Q: What is the target?

A: An acyl-CoA thioester hydrolase from Ruminobacter, or possibly one domain of it.

Q: The target sequence is MSHLYTFESHQKVQFYDCDPMGVVWHGNYLKYLEVARGEFLDFIGYGYRRIRDDGNFFPIVDERMKYLHSLRLGDEFTVVVYLDEYVNRLVHSFEIIRDGEICVKAKTVQVCLPVSGSELSFFMPQGFVNAVEALPGVSEKAGA

The starting minibinder, 78 residues long, is SEDEDEEEEELEYEMKAAKIIQKAMKEVIEAEENGEDPEEILEKYAEQLDSEFGHYFNAGYVIFAMARFLSENDEDFN

The two are predicted to dock like this:
Amino acid sequence: MSHLYTFESHQKVQFYDCDPMGVVWHGNYLKYLEVARGEFLDFIGYGYRRIRDDGNFFPIVDERMKYLHSLRLGDEFTVVVYLDEYVNRLVHSFEIIRDGEICVKAKTVQVCLPVSGSELSFFMPQGFVNAVEALPGVSEKAGA
Amino acid sequence: SEDEDEEEEELEYEMKAAKIIQKAMKEVIEAEENGEDPEEILEKYAEQLDSEFGHYFNAGYVIFAMARFLSENDEDFN
């Protein structure tokens, strides 16, 4: 349970996230994770715009979701983003927390694909690795 | 039910999925360069990925997120 870094994204359930009863559609939870991850990557200076500008795409190739409690219209919640791996692939764990209660647990794995060319890389771009390692304590915990 | 050899299996299916997504990405880019609509390409690869990897990730979401990512409006990204 040792995470390399922890980031928080503060969000709110919108009406277009919900079914007619005001309960968030299960498919919209991935959106909350994407928003939080995007905020984290922007925070380190290597957001999705830079990923694309450097010629890459980071597709999700594995995801696990555990739904413990439903979110409802108007709920304010925090997505806690845990960085777990960043050298060969990008791995995050997540918790969605409302009023101190864990509502969702998740894990996602992304890899680096060049947008052009046929060469498949099993390493994240060096610029991305450098940006992550500029965060306090990350390189010491990773040992790489 | 999940396997106990998850780490080695994760690398194998992650690599296979990545190769299919890369092929989809190349075909979408070529369609755009030719002025063609990539909808049939996206549906084909979403179906293939769902059939092979639907237990690991939401294939439709990944394929259509890729297509959106390749568009000009990536600042409107979600």
């Amino acid at each position: 349970m040792s995470h390399l870094y922890t980031f928080e994204s503060h969000q709110k359930v919108q009406f277009y996230d919900c079914d007619p009863m005001g309960v968030v559609w299960h498919g919209n939870y991935l959106k909350y994770l994407e928003v939080a991850r995007g905020e984290f990557l922007d925070f380190i200076g290597y957001g999705y715009r830079r990923i694309r500008d450097d010629g890459n795409f980071f597709p999700i190739v594995d995801e696990r979701m555990k739904y413990l409690h439903s979110l409802r219209l108007g709920d304010e919640f925090t997505v806690v983003v845990y960085l777990d791996e960043y050298v060969n692939r990008l791995v995050h764990s997540f918790e969605i927390i409302r009023d101190g209660e864990i509502c969702v647990k998740a894990k996602t794995v992304q890899v680096c694909l060049p947008v052009s060319g046929s060469e498949l890389s099993f390493f994240m771009p060096q610029g991305f690795v450098n940006a992550v390692e500029a965060l306090p304590g990350v390189s010491e915990k990773a040992g790489a | 039910s999940e396997d106990e050899d998850e780490e080695e299996e994760e690398l194998e299916y992650e690599m296979k999925a990545a190769k299919i997504i890369q092929k989809a990405m190349k075909e979408v880019i070529e369609a755009e360069e030719n002025g063609e609509d990539p909808e049939e390409i996206l549906e084909k690869y979403a179906e293939q990925l769902d059939s092979e990897f639907g237990h690991y990730f939401n294939a439709g979401y990944v394929i259509f997120a890729m297509a959106r990512f390749l568009s000009e409006n990536d600042e409107d990204f979600n």

Where does it sit?

A: Across the target's strand from Val61 to Glu63 and nearby loops bearing Phe57, Pro59, Leu113 and Leu120, with Glu34, Arg52 and Arg89 adding charge. Every structure and binding effect here is computed, not measured. Each trial edits the reference, the best binder so far.

Q: Trial 1 makes E2D, A18G, Q22S and I29L. Gln22 rests on the target's Leu113, Ala18 and Ile29 graze the surface, and Glu2 has no steady partner. What happens?

A: It ranks far lower, with no reliable pose. Glycine may weaken the first helix and serine may lose packing, but neither is isolated.

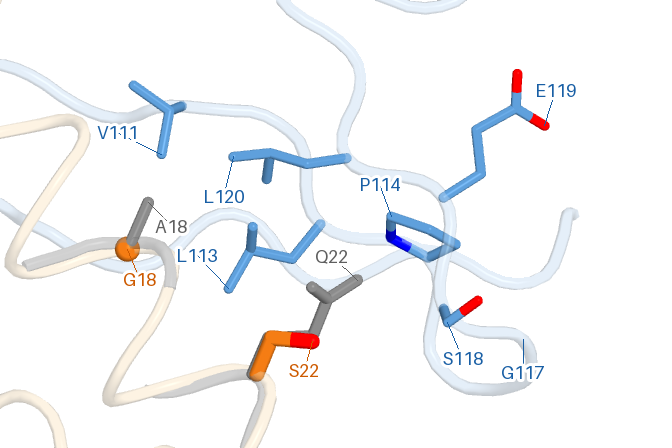
Q22S and A18G overlaid on the earlier pose near the target's Val111, Leu113 and Leu120, with old side chains gray, new ones orange and target residues blue. Dashes in these pictures mark polar contacts in a single prediction; the text follows the consensus of the predictions, so the two can differ.

Q: Trial 2 is N58R, at a loop residue touching the target's Leu30.

A: A predicted loss. Arg58 still touches Leu30, but binder Leu70 loses its backbone hydrogen bond to the target's Arg52, and Phe69 changes partners. The longer side chain may nudge the third helix.

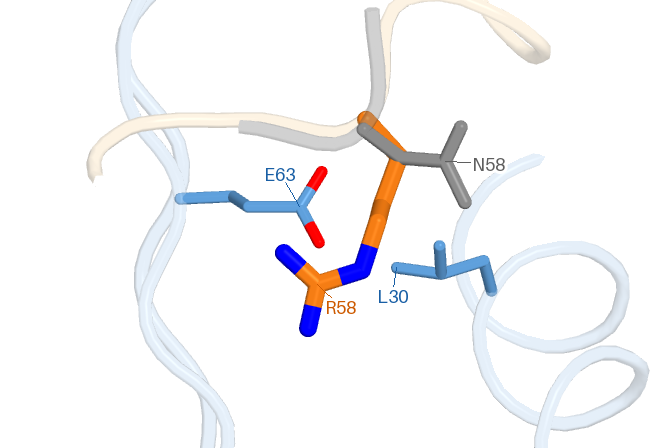
N58R beside the target's Leu30 and Glu63.

Q: What about N73Y in trial 3? Asn73 has no steady target contact.

A: It comes out far behind in the prediction, without a trustworthy placement. The contacts do not explain why.

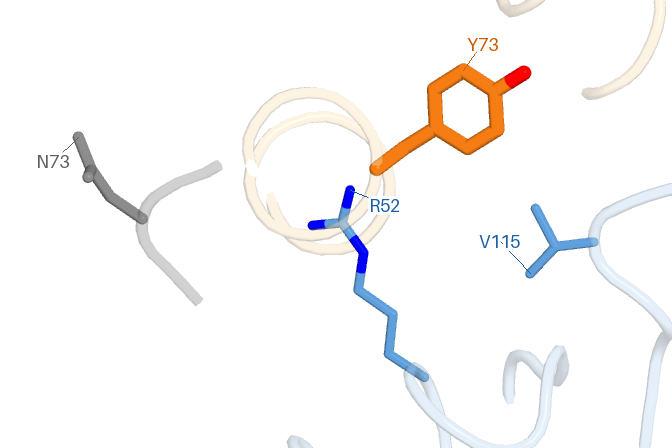
N73Y overlaid on the earlier pose near the target's Arg52 and Val115.

Q: Trial 4 combines E14M, I21W, F57N and V62L. Glu14 pairs with the target's Arg89, Ile21 lies on Pro59 and Leu113, binder Phe57 covers the strand, and Val62 meets Ile60.

A: A large predicted loss, with docking uncertain. Tryptophan could crowd the interface and asparagine removes an aromatic surface, though blame cannot be assigned.

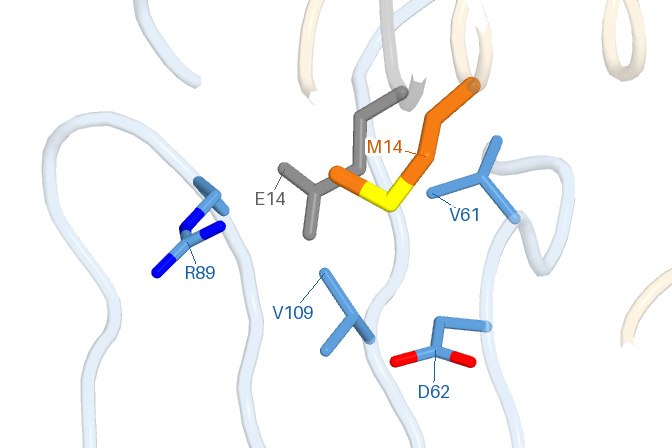
E14M near the target's Val61, Asp62, Arg89 and Val109.

Q: Trial 5 makes E14Q and Y61K. Glu14 sits near the target's Asp62 as well as Arg89, and Tyr61 hydrogen-bonds to its Glu34.

A: This ranks higher and becomes the reference. Gln14 hydrogen-bonds to both Asp62 and Arg89, while Lys61 forms a salt bridge with Glu34. Relieving acid-to-acid repulsion and adding a charge pair could each contribute.

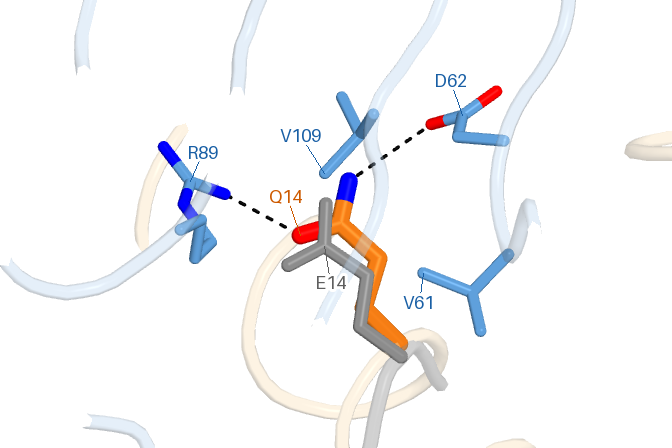
E14Q among the target's Val61, Asp62, Arg89 and Val109.

Q: Trial 6 is I29F, where isoleucine brushes the target's Val115.

A: It is predicted to be very harmful, leaving no dependable pose. That slight contact offers little explanation.

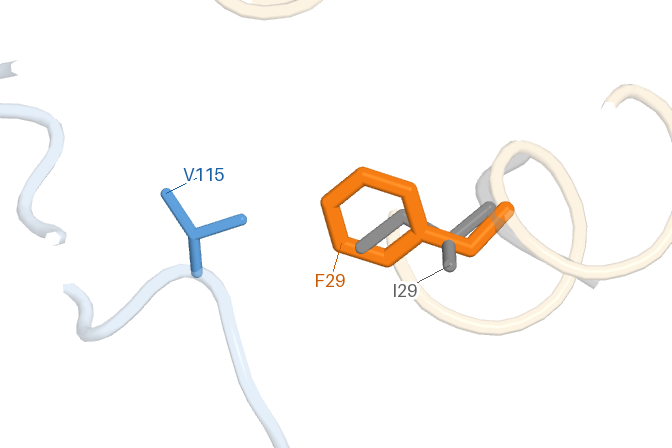
I29F overlaid on the earlier pose beside the target's Val115.

Q: And Q22K in trial 7? Gln22 now lies against the target's Leu113 and Leu120 and hydrogen-bonds to its Ser118 backbone.

A: The design ranks far lower and cannot be placed with confidence. A neutral amide probably suits this spot between leucines and backbone better than a charge.

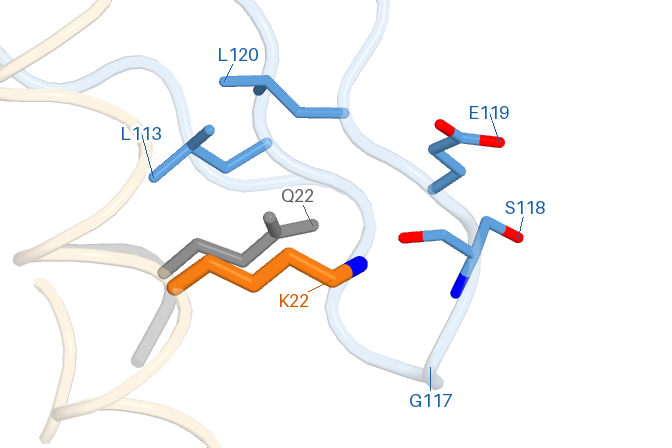
Q22K overlaid on the earlier pose near the target's Leu113, Ser118 and Leu120.

Q: Trial 8 pairs Y56K with S71A. Tyr56 hydrogen-bonds to the target's Glu63, backbone to backbone, and Ser71 skims its Arg52.

A: A large predicted loss, with no convincing pose. Lysine could make the same backbone bond, so the cause is unclear; the ring may support the binder's local shape.

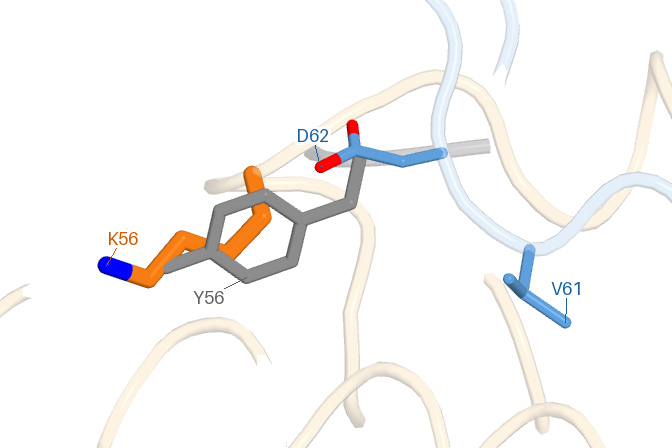
Y56K near the target's Val61 and Asp62.

Q: Trial 9 is Q14F. Gln14 touches the target's Val61 and Val109 while bonding to Asp62 and Arg89.

A: It falls far behind in the prediction, its placement unresolved. Phenylalanine, like the earlier methionine, cannot replace those hydrogen bonds, suggesting this position needs polarity.

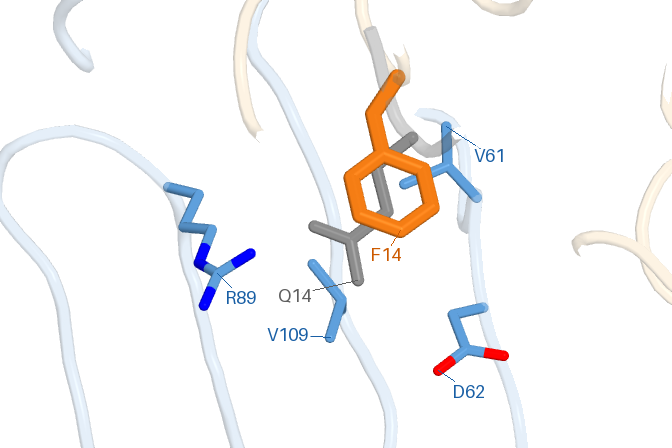
Q14F near the target's Val61, Asp62, Arg89 and Val109.

Q: Trial 10 makes N73Y on the current reference, where Asn73 lightly touches the target's Arg52.

A: A predicted gain, and it is carried forward. Tyr73 lies against the target's Arg52, Gly55 and Val115, while binder Glu72 and Asp76 replace Asp74 in salt bridges to Arg52. The ring plausibly extends the interface. Given trial 3, its benefit seems to depend on the background, which now includes E14Q and Y61K.

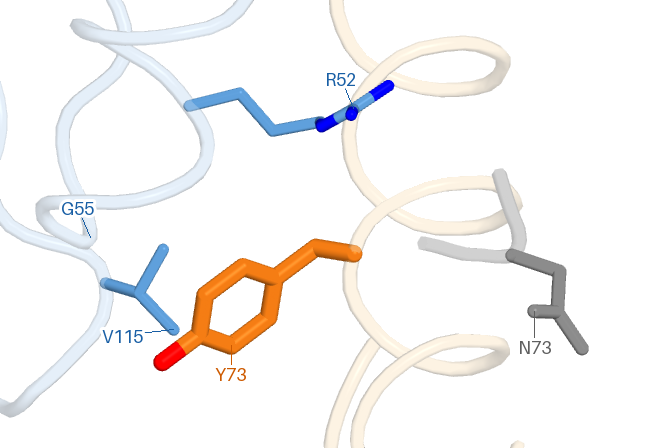
N73Y near the target's Arg52, Gly55 and Val115, with the old binder overlaid on the new pose.

Q: Trial 11 brings E10D, A17G, I21L and Y56H. Glu10 pairs with the target's Arg64, Ala17 touches Val61, Ile21 meets Pro59 and Leu113, and Tyr56 bonds to Glu63.

A: The set ranks far lower, with no credible pose. Shortening the acid, loosening the helix or reshaping the packing could each be responsible.

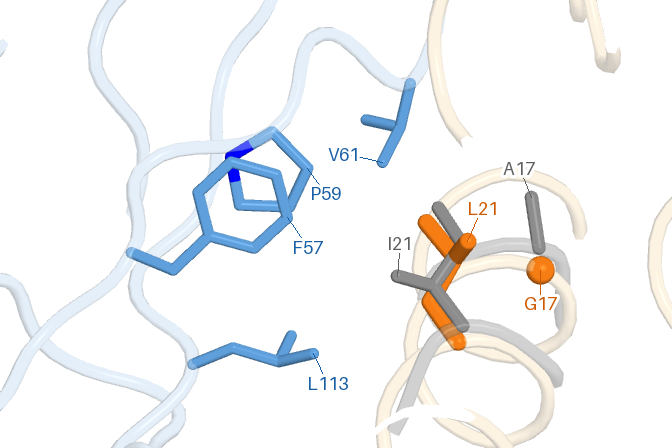
I21L and A17G near the target's Phe57, Pro59, Val61 and Leu113.

Q: Trial 12 makes M15Y and Q22F. Met15 rests on the target's Phe122, and Gln22 contacts its Leu113, Leu120 and Ser118.

A: Together they are predicted to be very harmful. Tyr15 still meets Phe122, but Phe22 keeps only Leu113, which binder Ile21 no longer touches. The lost hydrogen bond and added bulk may both matter.

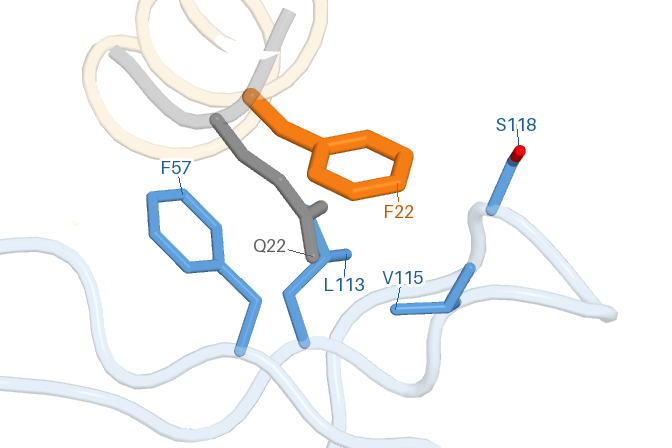
Q22F near the target's Phe57, Leu113, Val115 and Ser118, with the old binder overlaid on the new pose.

Q: Trial 13 combines K19R, Y56F, E72D and Y73R. Lys19 touches the target's Leu120, Tyr56 bonds to Glu63, and Glu72 and Tyr73 engage Arg52.

A: It comes out behind in the prediction. Phe56 keeps the backbone bond, but Arg19 and Arg73 make only glancing contact, and neither Asp72 nor Asp76 pairs with the target's Arg52. A weaker hold on that arginine is a likely cause.

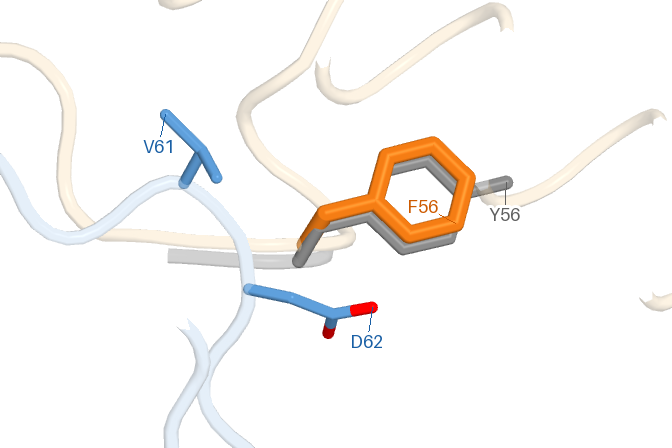
Y56F near the target's Val61 and Asp62.

Q: Trial 14 makes L11K, I20V, M66L and F77Q. Leu11 touches the target's Arg89 and Met66 its Phe57; Ile20 and Phe77 have no steady partners.

A: This ranks higher, and all four edits stay. Lys11 reaches the target's Phe122 as well as Arg89, Leu66 keeps Phe57, and binder Met25 regains contact with Val115. Val20 and Gln77 remain unengaged. Packing may improve, but no single edit earns the credit.

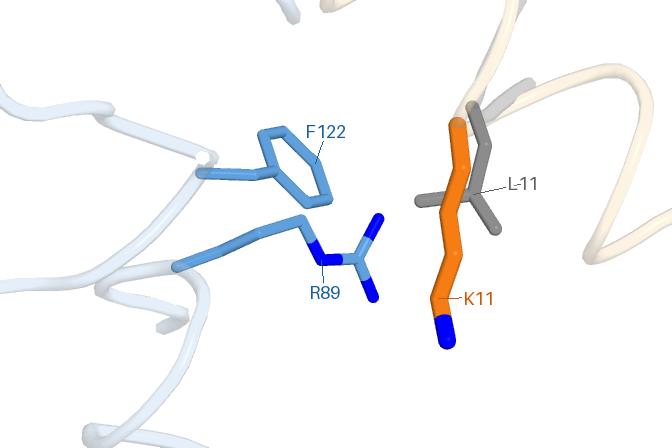
L11K beside the target's Arg89 and Phe122.

Q: Trial 15 has I21Y, K26Q, L66I and F69Y. Ile21, Leu66 and Phe69 all meet the target's Phe57, and Lys26 grazes its Gly117.

A: A large predicted loss. The binder shifts, and none of those three positions still packs against Phe57. Tyr21 keeps the target's Pro59, Tyr69 moves to Tyr48, and Ile66 and Gln26 make only faint contact. This hydrophobic cluster seems sensitive to shape.

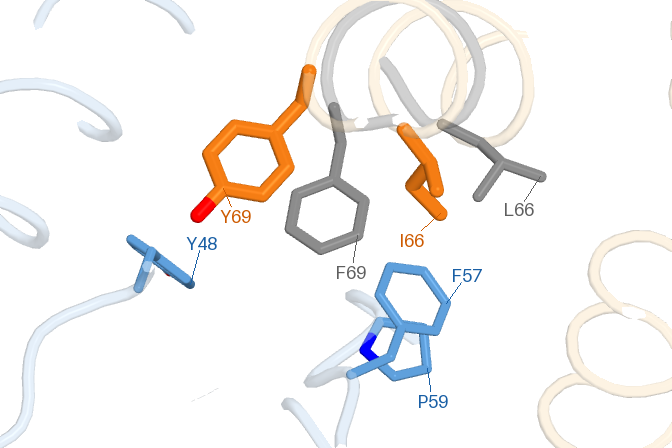
F69Y and L66I near the target's Tyr48, Phe57 and Pro59, with the old binder overlaid on the new pose.

Q: Trial 16 is Y13R. Tyr13 leans on the target's Asp62 and hydrogen-bonds to it.

A: It comes out ahead in the prediction and is kept. Arg13 forms a salt bridge with Asp62, which apparently outweighs the like charge of the target's nearby Arg64.

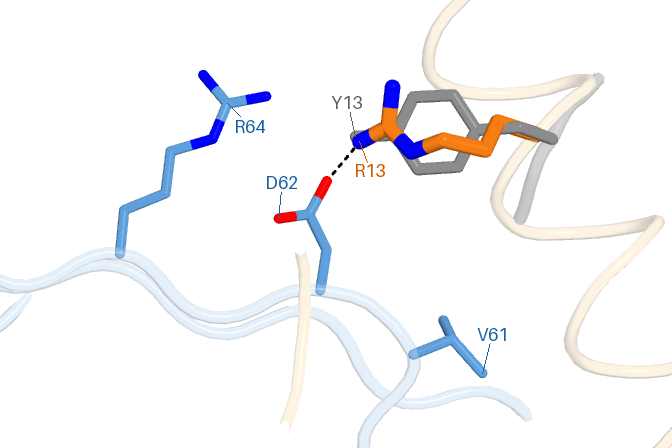
Y13R near the target's Val61, Asp62 and Arg64.

Q: Which design is best overall?

A: That one, which ranks far higher than the start and has a confidently predicted interface. It carries L11K, Y13R, E14Q, I20V, Y61K, M66L, N73Y and F77Q.

Its sequence is SEDEDEEEEEKERQMKAAKVIQKAMKEVIEAEENGEDPEEILEKYAEQLDSEFGHYFNAGKVIFALARFLSEYDEDQN

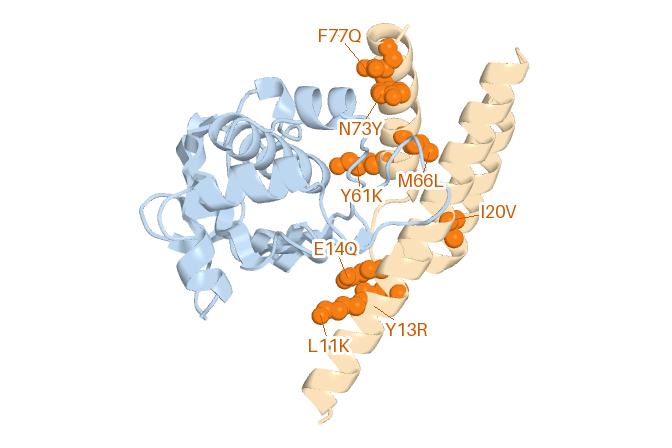
The final complex, with the target pale blue, the binder pale orange and side chains changed from the start as orange spheres.

Q: What does this target want from a binder?

A: The predictions favor a closely fitted hydrophobic center. Binder Ile21, Met25, Leu66 and Phe69 cover the target's Phe57, Pro59, Leu113 and Val115, while binder Phe57 and the Tyr56 backbone hold the strand. Neutral Gln22 suits the target's Leu113 and Leu120.

Around that center they favor matched polar groups: binder Arg13 and Gln14 at the target's Asp62, Lys61 at its Glu34, Glu10 at its Arg64, and Glu72 and Asp76 at its Arg52, joined by Tyr73 in this background.

They disfavor phenylalanine at binder positions 14 and 29, lysine at 22 and arginine at 58. Glycines in the first helix, larger rings at 21 and shortened acids also look risky, though those appear only alongside other edits.